Q: What is the target?

A: A DUF309 domain-containing protein from cyanobacteria, possibly one domain of it. The site is mostly helical, mixing aromatic and charged residues.

Q: What are the sequences?

Target: MVEETQFQRAITEFNQQQYYSCHDLLEAIWVEAPEVDKRFYQGILQVAVGCYHLSNDNLKGAIILLGEAVRRLCDYQPIHQGVNVEILLEQTCQLLEVLQQLPSAQTSDFFQQLLYKQQQGQTDNSTDTINSNPVISETCQLPYIYLQ

Starting minibinder: SEEEERAYYLAILRFLRRQLHSIDRRLQAGEDNEEIRAALYRLIAAIFRVAEYIEENGSEEIRRSFREYLWVMITHVKAYLAQVEQ

In silico complex, binder last:
Amino acid sequence: MVEETQFQRAITEFNQQQYYSCHDLLEAIWVEAPEVDKRFYQGILQVAVGCYHLSNDNLKGAIILLGEAVRRLCDYQPIHQGVNVEILLEQTCQLLEVLQQLPSAQTSDFFQQLLYKQQQGQTDNSTDTINSNPVISETCQLPYIYLQ
Amino acid sequence: SEEEERAYYLAILRFLRRQLHSIDRRLQAGEDNEEIRAALYRLIAAIFRVAEYIEENGSEEIRRSFREYLWVMITHVKAYLAQVEQ
Repeated sequence: MVEETQFQRAITEFNQQQYYSCHDLLEAIWVEAPEVDKRFYQGILQVAVGCYHLSNDNLKGAIILLGEAVRRLCDYQPIHQGVNVEILLEQTCQLLEVLQQLPSAQTSDFFQQLLYKQQQGQTDNSTDTINSNPVISETCQLPYIYLQ
Repeated sequence: SEEEERAYYLAILRFLRRQLHSIDRRLQAGEDNEEIRAALYRLIAAIFRVAEYIEENGSEEIRRSFREYLWVMITHVKAYLAQVEQ
């Protein structure tokens, strides 16, 4: 049996869009972490909680938390604790930019579009183009944490 | 001791986090927005009292470390407040 660290489990939950579970795991890690790492875990936790609120049709709450996450994570670029922070920040900032222009009534549909794209991206044939709303897949996605 | 001081304040933070988790569950269960808002304001008041206690009684290290914790909690409360306003 391969033992997964609590942090590795939190990342797995995050990448499977289990945002509240990721938040619970990161809270436990954050509380006990060395001081130098606390803001790093707080930043990832806030990306997760921001996406959690987005999934619950809470646009304003998502924007607040994602903005705070960006502020915390920028000090840990490009890589920290094996996490590619540079990519996470880029994805989070791109998402934030779209959310700030999004009418609140469209929040639930927008999240579902991102979720569908994220799940299809793992099996995506890059030649196919979706013929519905503006292309989100090229400029914006739910954040995904890459381990290096 | 410093270990005992840190453990004491971490227990207080854990208690505050439990209150926030409880509010999340109540909100997801469909509890009335006015009751959720009242609970959130009570939690804010508790957070500020903890902050005052730490500023008056905590060591320099504890004061520095816990300001960030408490700010993060306030930010989470603000997110829930935004939800009940819509």

A: The binder meets the site with helices 1 and 3 and is our first reference. All structures and binding changes here come from computer prediction, not measurement.

Q: Binder His21, in helix 1, hydrogen-bonds to target Tyr20 and Glu27. Is His21→Gln positive, negative or null for predicted affinity?

A: Null, most likely. Gln rests on Tyr20 and bonds to target Asp24, apparently an even trade.

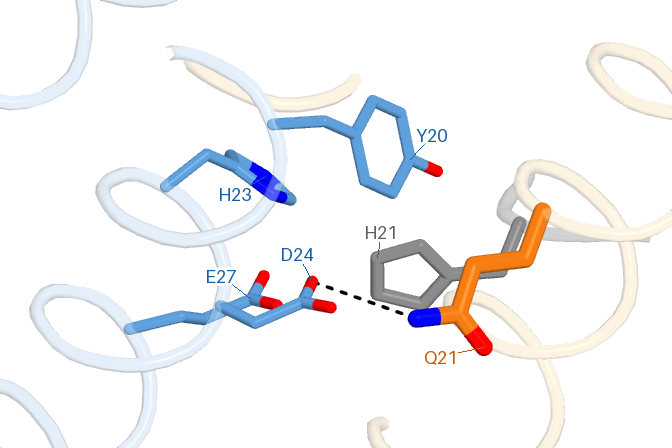
His21→Gln near target Tyr20, Asp24 and Glu27, with the old side chain gray, the new orange and target residues blue. Dashes in these pictures mark polar contacts in a single prediction; the text counts only contacts that most of the models share.

Q: Ala79, in helix 3, nestles against target His53, Gly61 and Leu65. Is Ala79→Ser predicted to be stronger or weaker?

A: Weaker. Ser keeps those contacts and bonds to Gly61's backbone, but this snug, partly greasy spot may suit a methyl better than a hydroxyl.

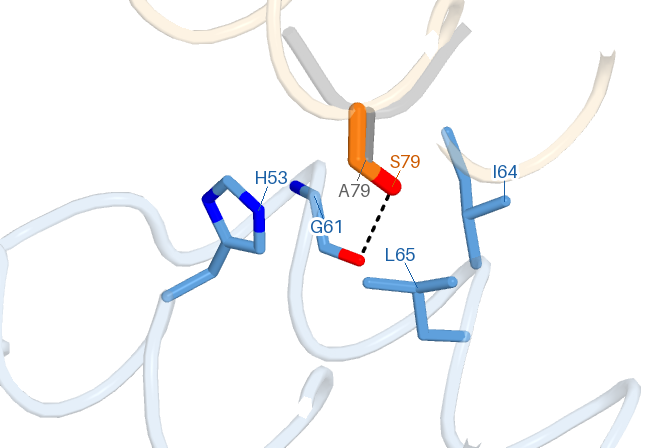
Ala79→Ser beside target His53, Gly61 and Leu65.

Q: Back at His21, the partner of target Tyr20 and Glu27, does His21→Arg sacrifice predicted strength?

A: No, it is preserved. Arg lies against Tyr20 and forms a salt bridge with target Asp24. This position seems to accept varied polar residues.

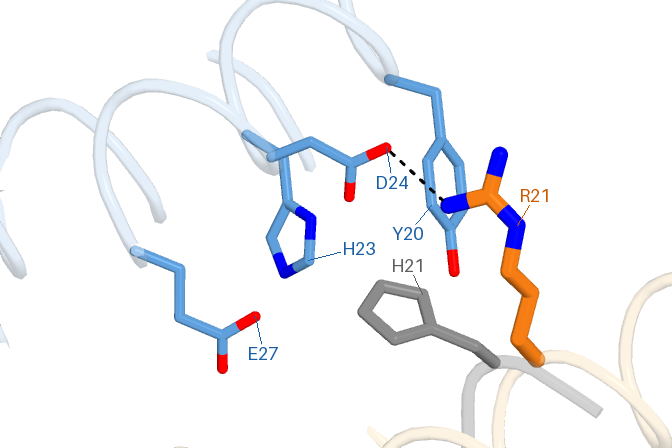
His21→Arg near target Tyr20, Asp24 and Glu27.

Q: Binder Arg17 pairs with target Glu27, Glu68 with target Arg39 and Arg72, Tyr69 touches Trp30, and Gln86 bonds to Asp57's backbone. Following Arg17→Lys, Glu68→Ala, Tyr69→Ser and Gln86→Leu, how does modelled binding compare?

A: It is worse. Lys keeps its salt bridge and Ser still touches Trp30, but Ala loses both arginines and Leu has no steady partner. The lost polar contacts may explain it, though no swap is isolated.

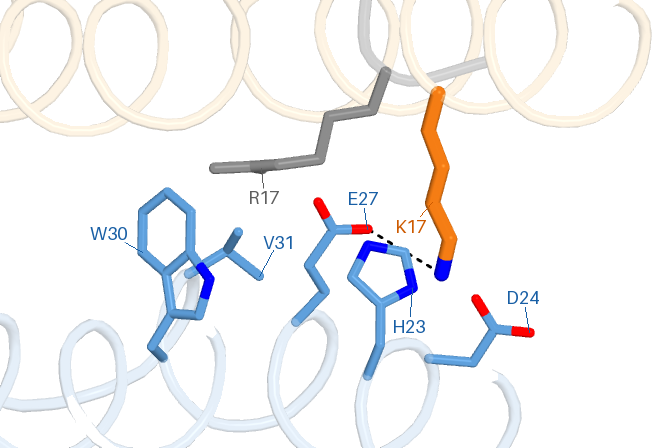
Arg17→Lys near target Glu27, Trp30 and Val31.

Q: His76, in helix 3, sits against target Val49 and Leu65. Is His76→Glu a predicted gain of affinity?

A: Yes, and it becomes the reference. Glu hydrogen-bonds to target His23, which may outweigh the lost packing and the nearby negative charge of target Glu27.

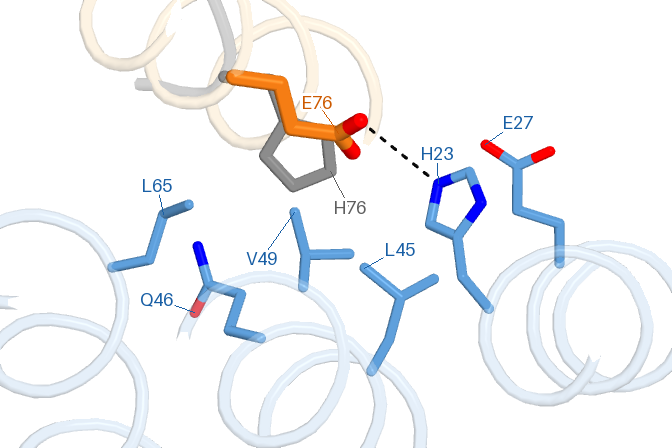
His76→Glu among target His23, Glu27, Val49 and Leu65.

Q: Binder Asp24 touches target Tyr20 and bonds to Tyr52, Lys78 grazes Ile64, and Ala79 and Tyr80 meet His53. Is binding expected to worsen with Asp24→Phe, Lys78→Asn, Ala79→Leu and Tyr80→Asp?

A: Yes, greatly. No reliable binding arrangement emerges. Crowding at 79 or losing the contacts of 24 and 80 could each contribute.

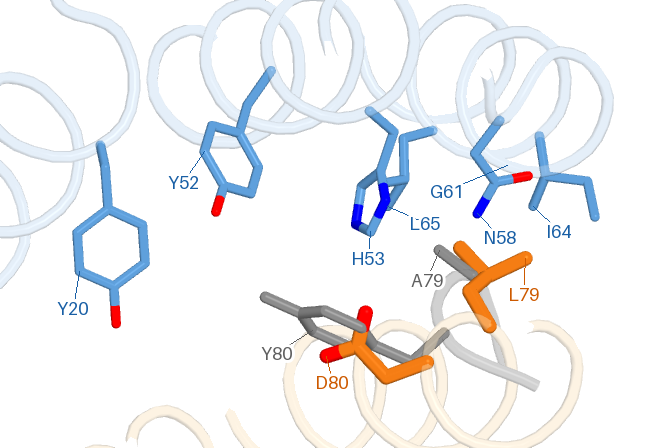
Ala79→Leu and Tyr80→Asp near target Tyr52, His53, Gly61 and Leu65.

Q: Binder Leu10 touches target Val31, Arg17 engages His23 and Glu27, Tyr69 meets Trp30, and Ala82 meets Lys60. How do Leu10→Val, Arg17→His, Tyr69→Lys and Ala82→Gly rate for predicted affinity?

A: Negative, most likely. Val still reaches Val31 and Lys69 pairs with Glu27, but His17 forms no salt bridge and Gly leaves Lys60. Those losses may dominate.

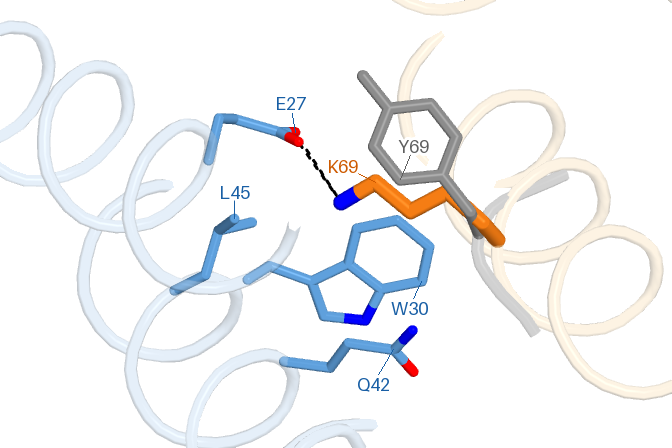
Tyr69→Lys near target Glu27 and Trp30.

Q: In helix 3, Ser65 grazes target Lys38, Glu68 pairs with the two arginines, Thr75 grazes Leu65, and Tyr80 meets His53. Is the model stronger or weaker with Ser65→Lys, Glu68→Asp, Thr75→Val and Tyr80→Phe?

A: Much weaker. Asp loses the arginines and sits near target Glu35, while Lys approaches Lys38, so repulsion is plausible. Val and Phe keep similar contacts but lack hydroxyls. The cause remains unresolved.

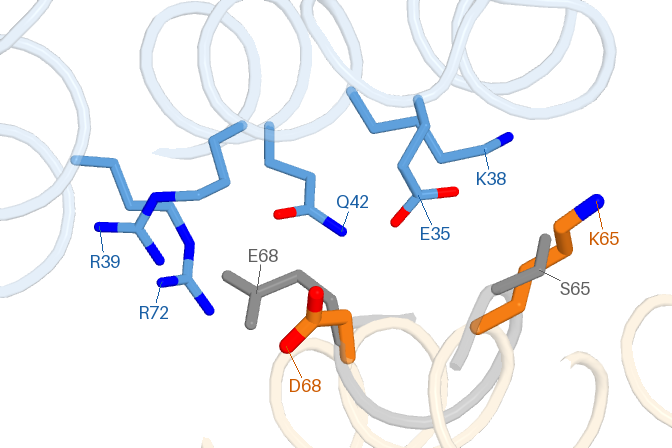
Glu68→Asp and Ser65→Lys near target Glu35, Lys38, Arg39 and Arg72.

Q: Does Glu68→Asp alone, shortening the partner of target Arg39 and Arg72, sacrifice predicted strength?

A: No, it holds. Asp keeps both salt bridges, so this swap alone cannot account for the previous drop.

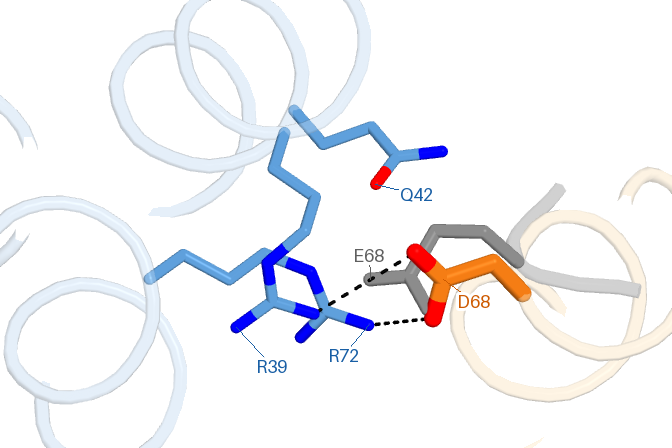
Glu68→Asp near target Arg39 and Arg72.

Q: Binder Asp24, in helix 1, touches target Tyr20 and bonds to Tyr52. Following Asp24→Lys, how does predicted binding compare?

A: It is far worse. Lys keeps Tyr20 but loses Tyr52, and binder Arg6 and Leu10 lose target Val31. A long, positive side chain cannot accept the tyrosine's hydrogen bond and may displace the helix.

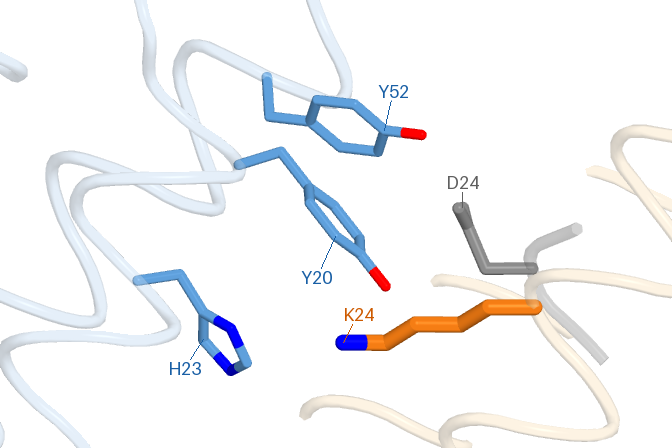
Asp24→Lys near target Tyr20 and Tyr52.

Q: Binder Leu10 touches target Val31, Arg17 engages His23 and Glu27, Trp71 grazes Arg72, and Gln83 meets Asn58. Do Leu10→Tyr, Arg17→His, Trp71→Lys and Gln83→Thr bring a predicted gain?

A: No, a reduction. Tyr adds target Glu32, Thr bonds to Asn58 and Lys only grazes Arg72. His17 again lacks the Glu27 salt bridge, a recurring but unproven suspect.

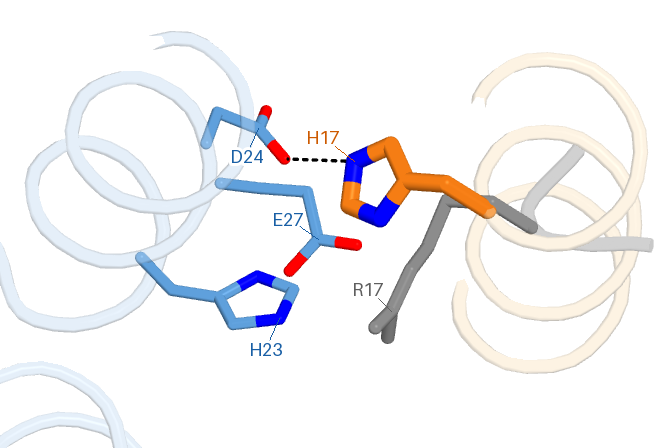
Arg17→His near target His23 and Glu27.

Q: Arg6, in helix 1, bonds to target Val31's backbone and lies near Lys38. Is Arg6→Phe expected to bind worse?

A: No, about equally. Phe only brushes Val31. Losing a hydrogen bond and a repulsion together may cancel out.

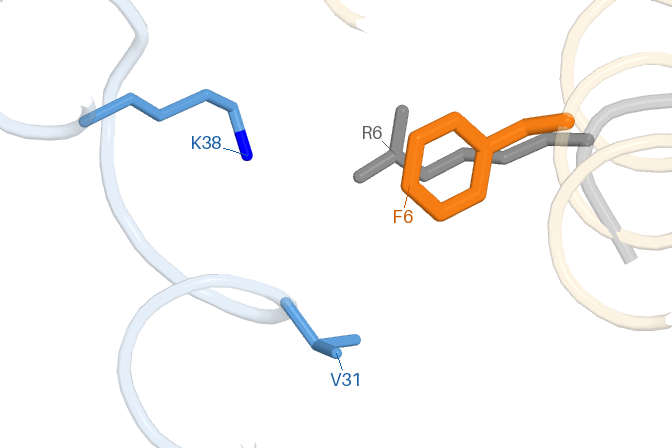
Arg6→Phe near target Val31 and Lys38.

Q: Tyr80, in helix 3, lies against target His53. How does Tyr80→Lys rate for predicted affinity?

A: Strongly negative, with no dependable placement of the binder. Ring packing probably matters here, although the earlier Phe design kept a ring and also fell, amid other swaps.

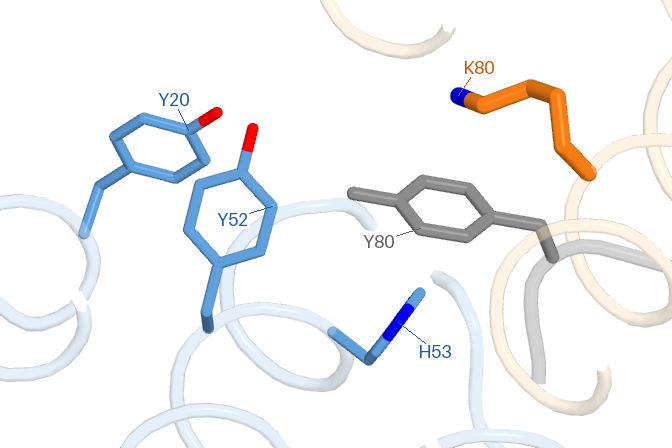
Tyr80→Lys near target Tyr20, Tyr52 and His53.

Q: Binder Asp24 contacts target Tyr20 and Tyr52, while Arg64 and Ser65 graze Glu35, and Trp71 grazes target Glu68. Is predicted binding stronger or weaker with Asp24→Glu, Arg64→Met, Ser65→Glu and Trp71→Phe?

A: Weaker. Yet Glu24 keeps both tyrosines, Glu65 pairs with target Lys38, Phe meets target Glu68, and only Met lacks a partner. The contacts don't explain the decline.

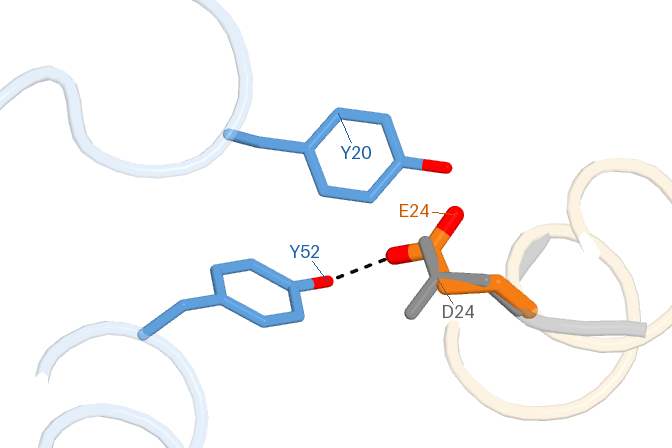
Asp24→Glu beside target Tyr20 and Tyr52.

Q: Arg64, in helix 3, only skims target Glu35. Does Arg64→Tyr sacrifice predicted strength?

A: No, it is preserved. Tyr settles against Glu35, suggesting this peripheral position needs no charge.

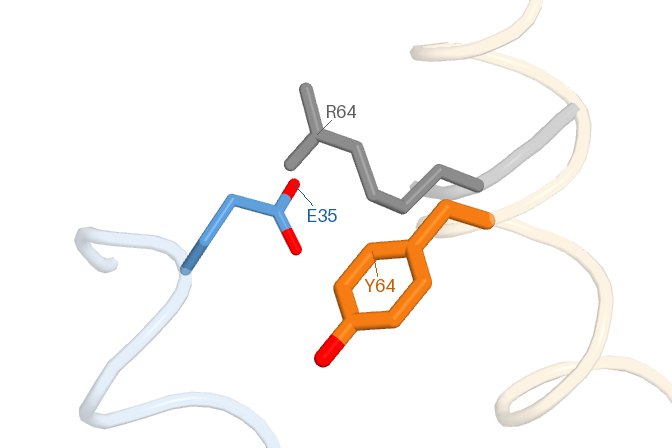
Arg64→Tyr beside target Glu35.

Q: Binder Glu68 pairs with the target arginines, Val72 touches Gln42, Thr75 grazes target Glu68, and Gln83 meets Asn58. Following Glu68→Asp, Val72→Met, Thr75→Ser and Gln83→Gly, how does modelled binding compare?

A: It is better, and all four join the reference. The longer Met reaches target Leu45 as well as Gln42, and Ser bonds to target Glu68. Asp and Gly make backbone bonds to Gln42 and Asn58, though the arginine pairs and binder Glu76's bond to His23 disappear. Added packing and hydrogen bonding may help, but no single swap earns the credit.

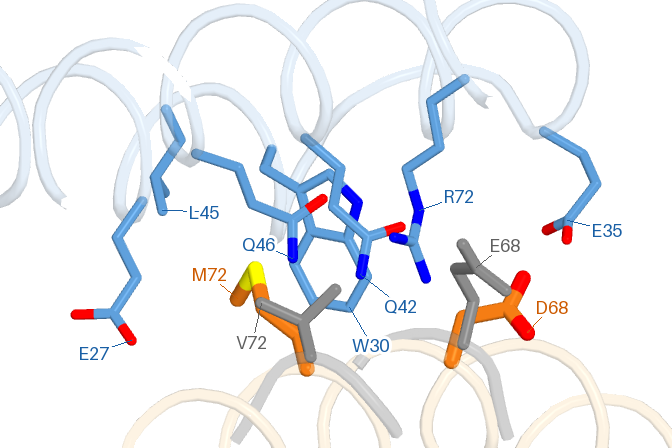
Val72→Met and Glu68→Asp near target Gln42, Leu45 and Arg72.

Q: Ile44, in helix 2, has no steady target contact. Is Ile44→Lys a predicted gain?

A: Yes, and it is kept. Lys has no steady contact either, although binder Gln28 now bonds to target Tyr52 and Asp68 gains a bond to Gln42. Any effect is presumably indirect.

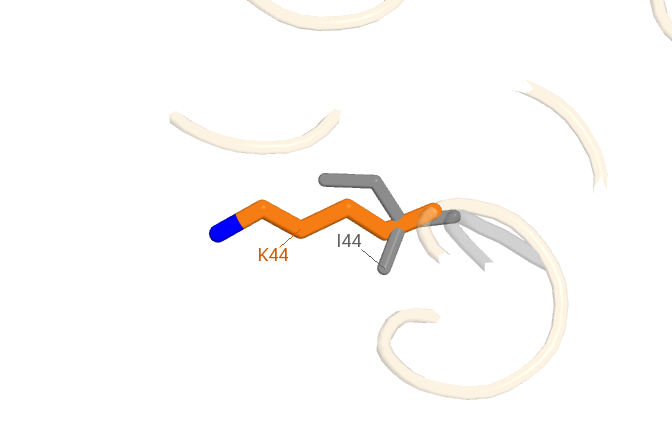
Ile44→Lys, with no target residue close enough to draw.

Q: Which design is best overall?

A: This last one, confidently modelled and predicted to bind far better than the start. It carries Ile44→Lys, Glu68→Asp, Val72→Met, Thr75→Ser, His76→Glu and Gln83→Gly, and its Asp68 pairs with both target arginines.

Final sequence: SEEEERAYYLAILRFLRRQLHSIDRRLQAGEDNEEIRAALYRLKAAIFRVAEYIEENGSEEIRRSFRDYLWMMISEVKAYLAGVEQ

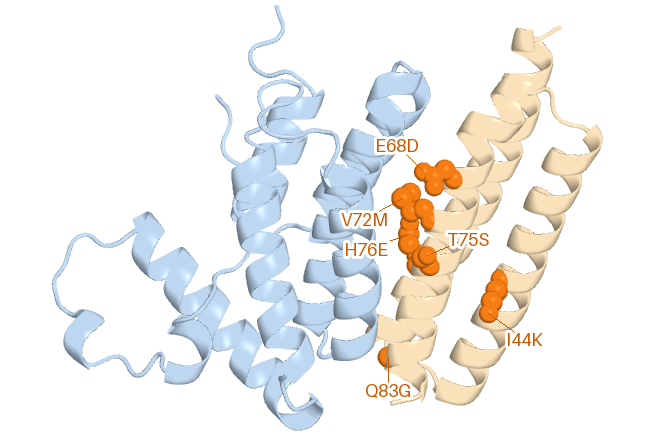
The final complex, target pale blue and binder pale orange, with side chains that differ from the start as orange spheres.

Q: What does this target want from a binder?

A: The predictions favor Asp24 against target Tyr20 and Tyr52, Tyr80 on His53, and a small, nonpolar Ala79 beside Gly61 and Leu65. With less isolated evidence, they favor Arg17 for target Glu27, an acid at 68 for Arg39 and Arg72, Met72 reaching Leu45, and Ser75 for target Glu68. Glu76 and Lys44 each help, though neither has a steady contact in the final model. Binder positions 6, 21 and 64 tolerate the swaps tried. The predictions most clearly disfavor Lys at 24 or 80 and, less severely, Ser at 79.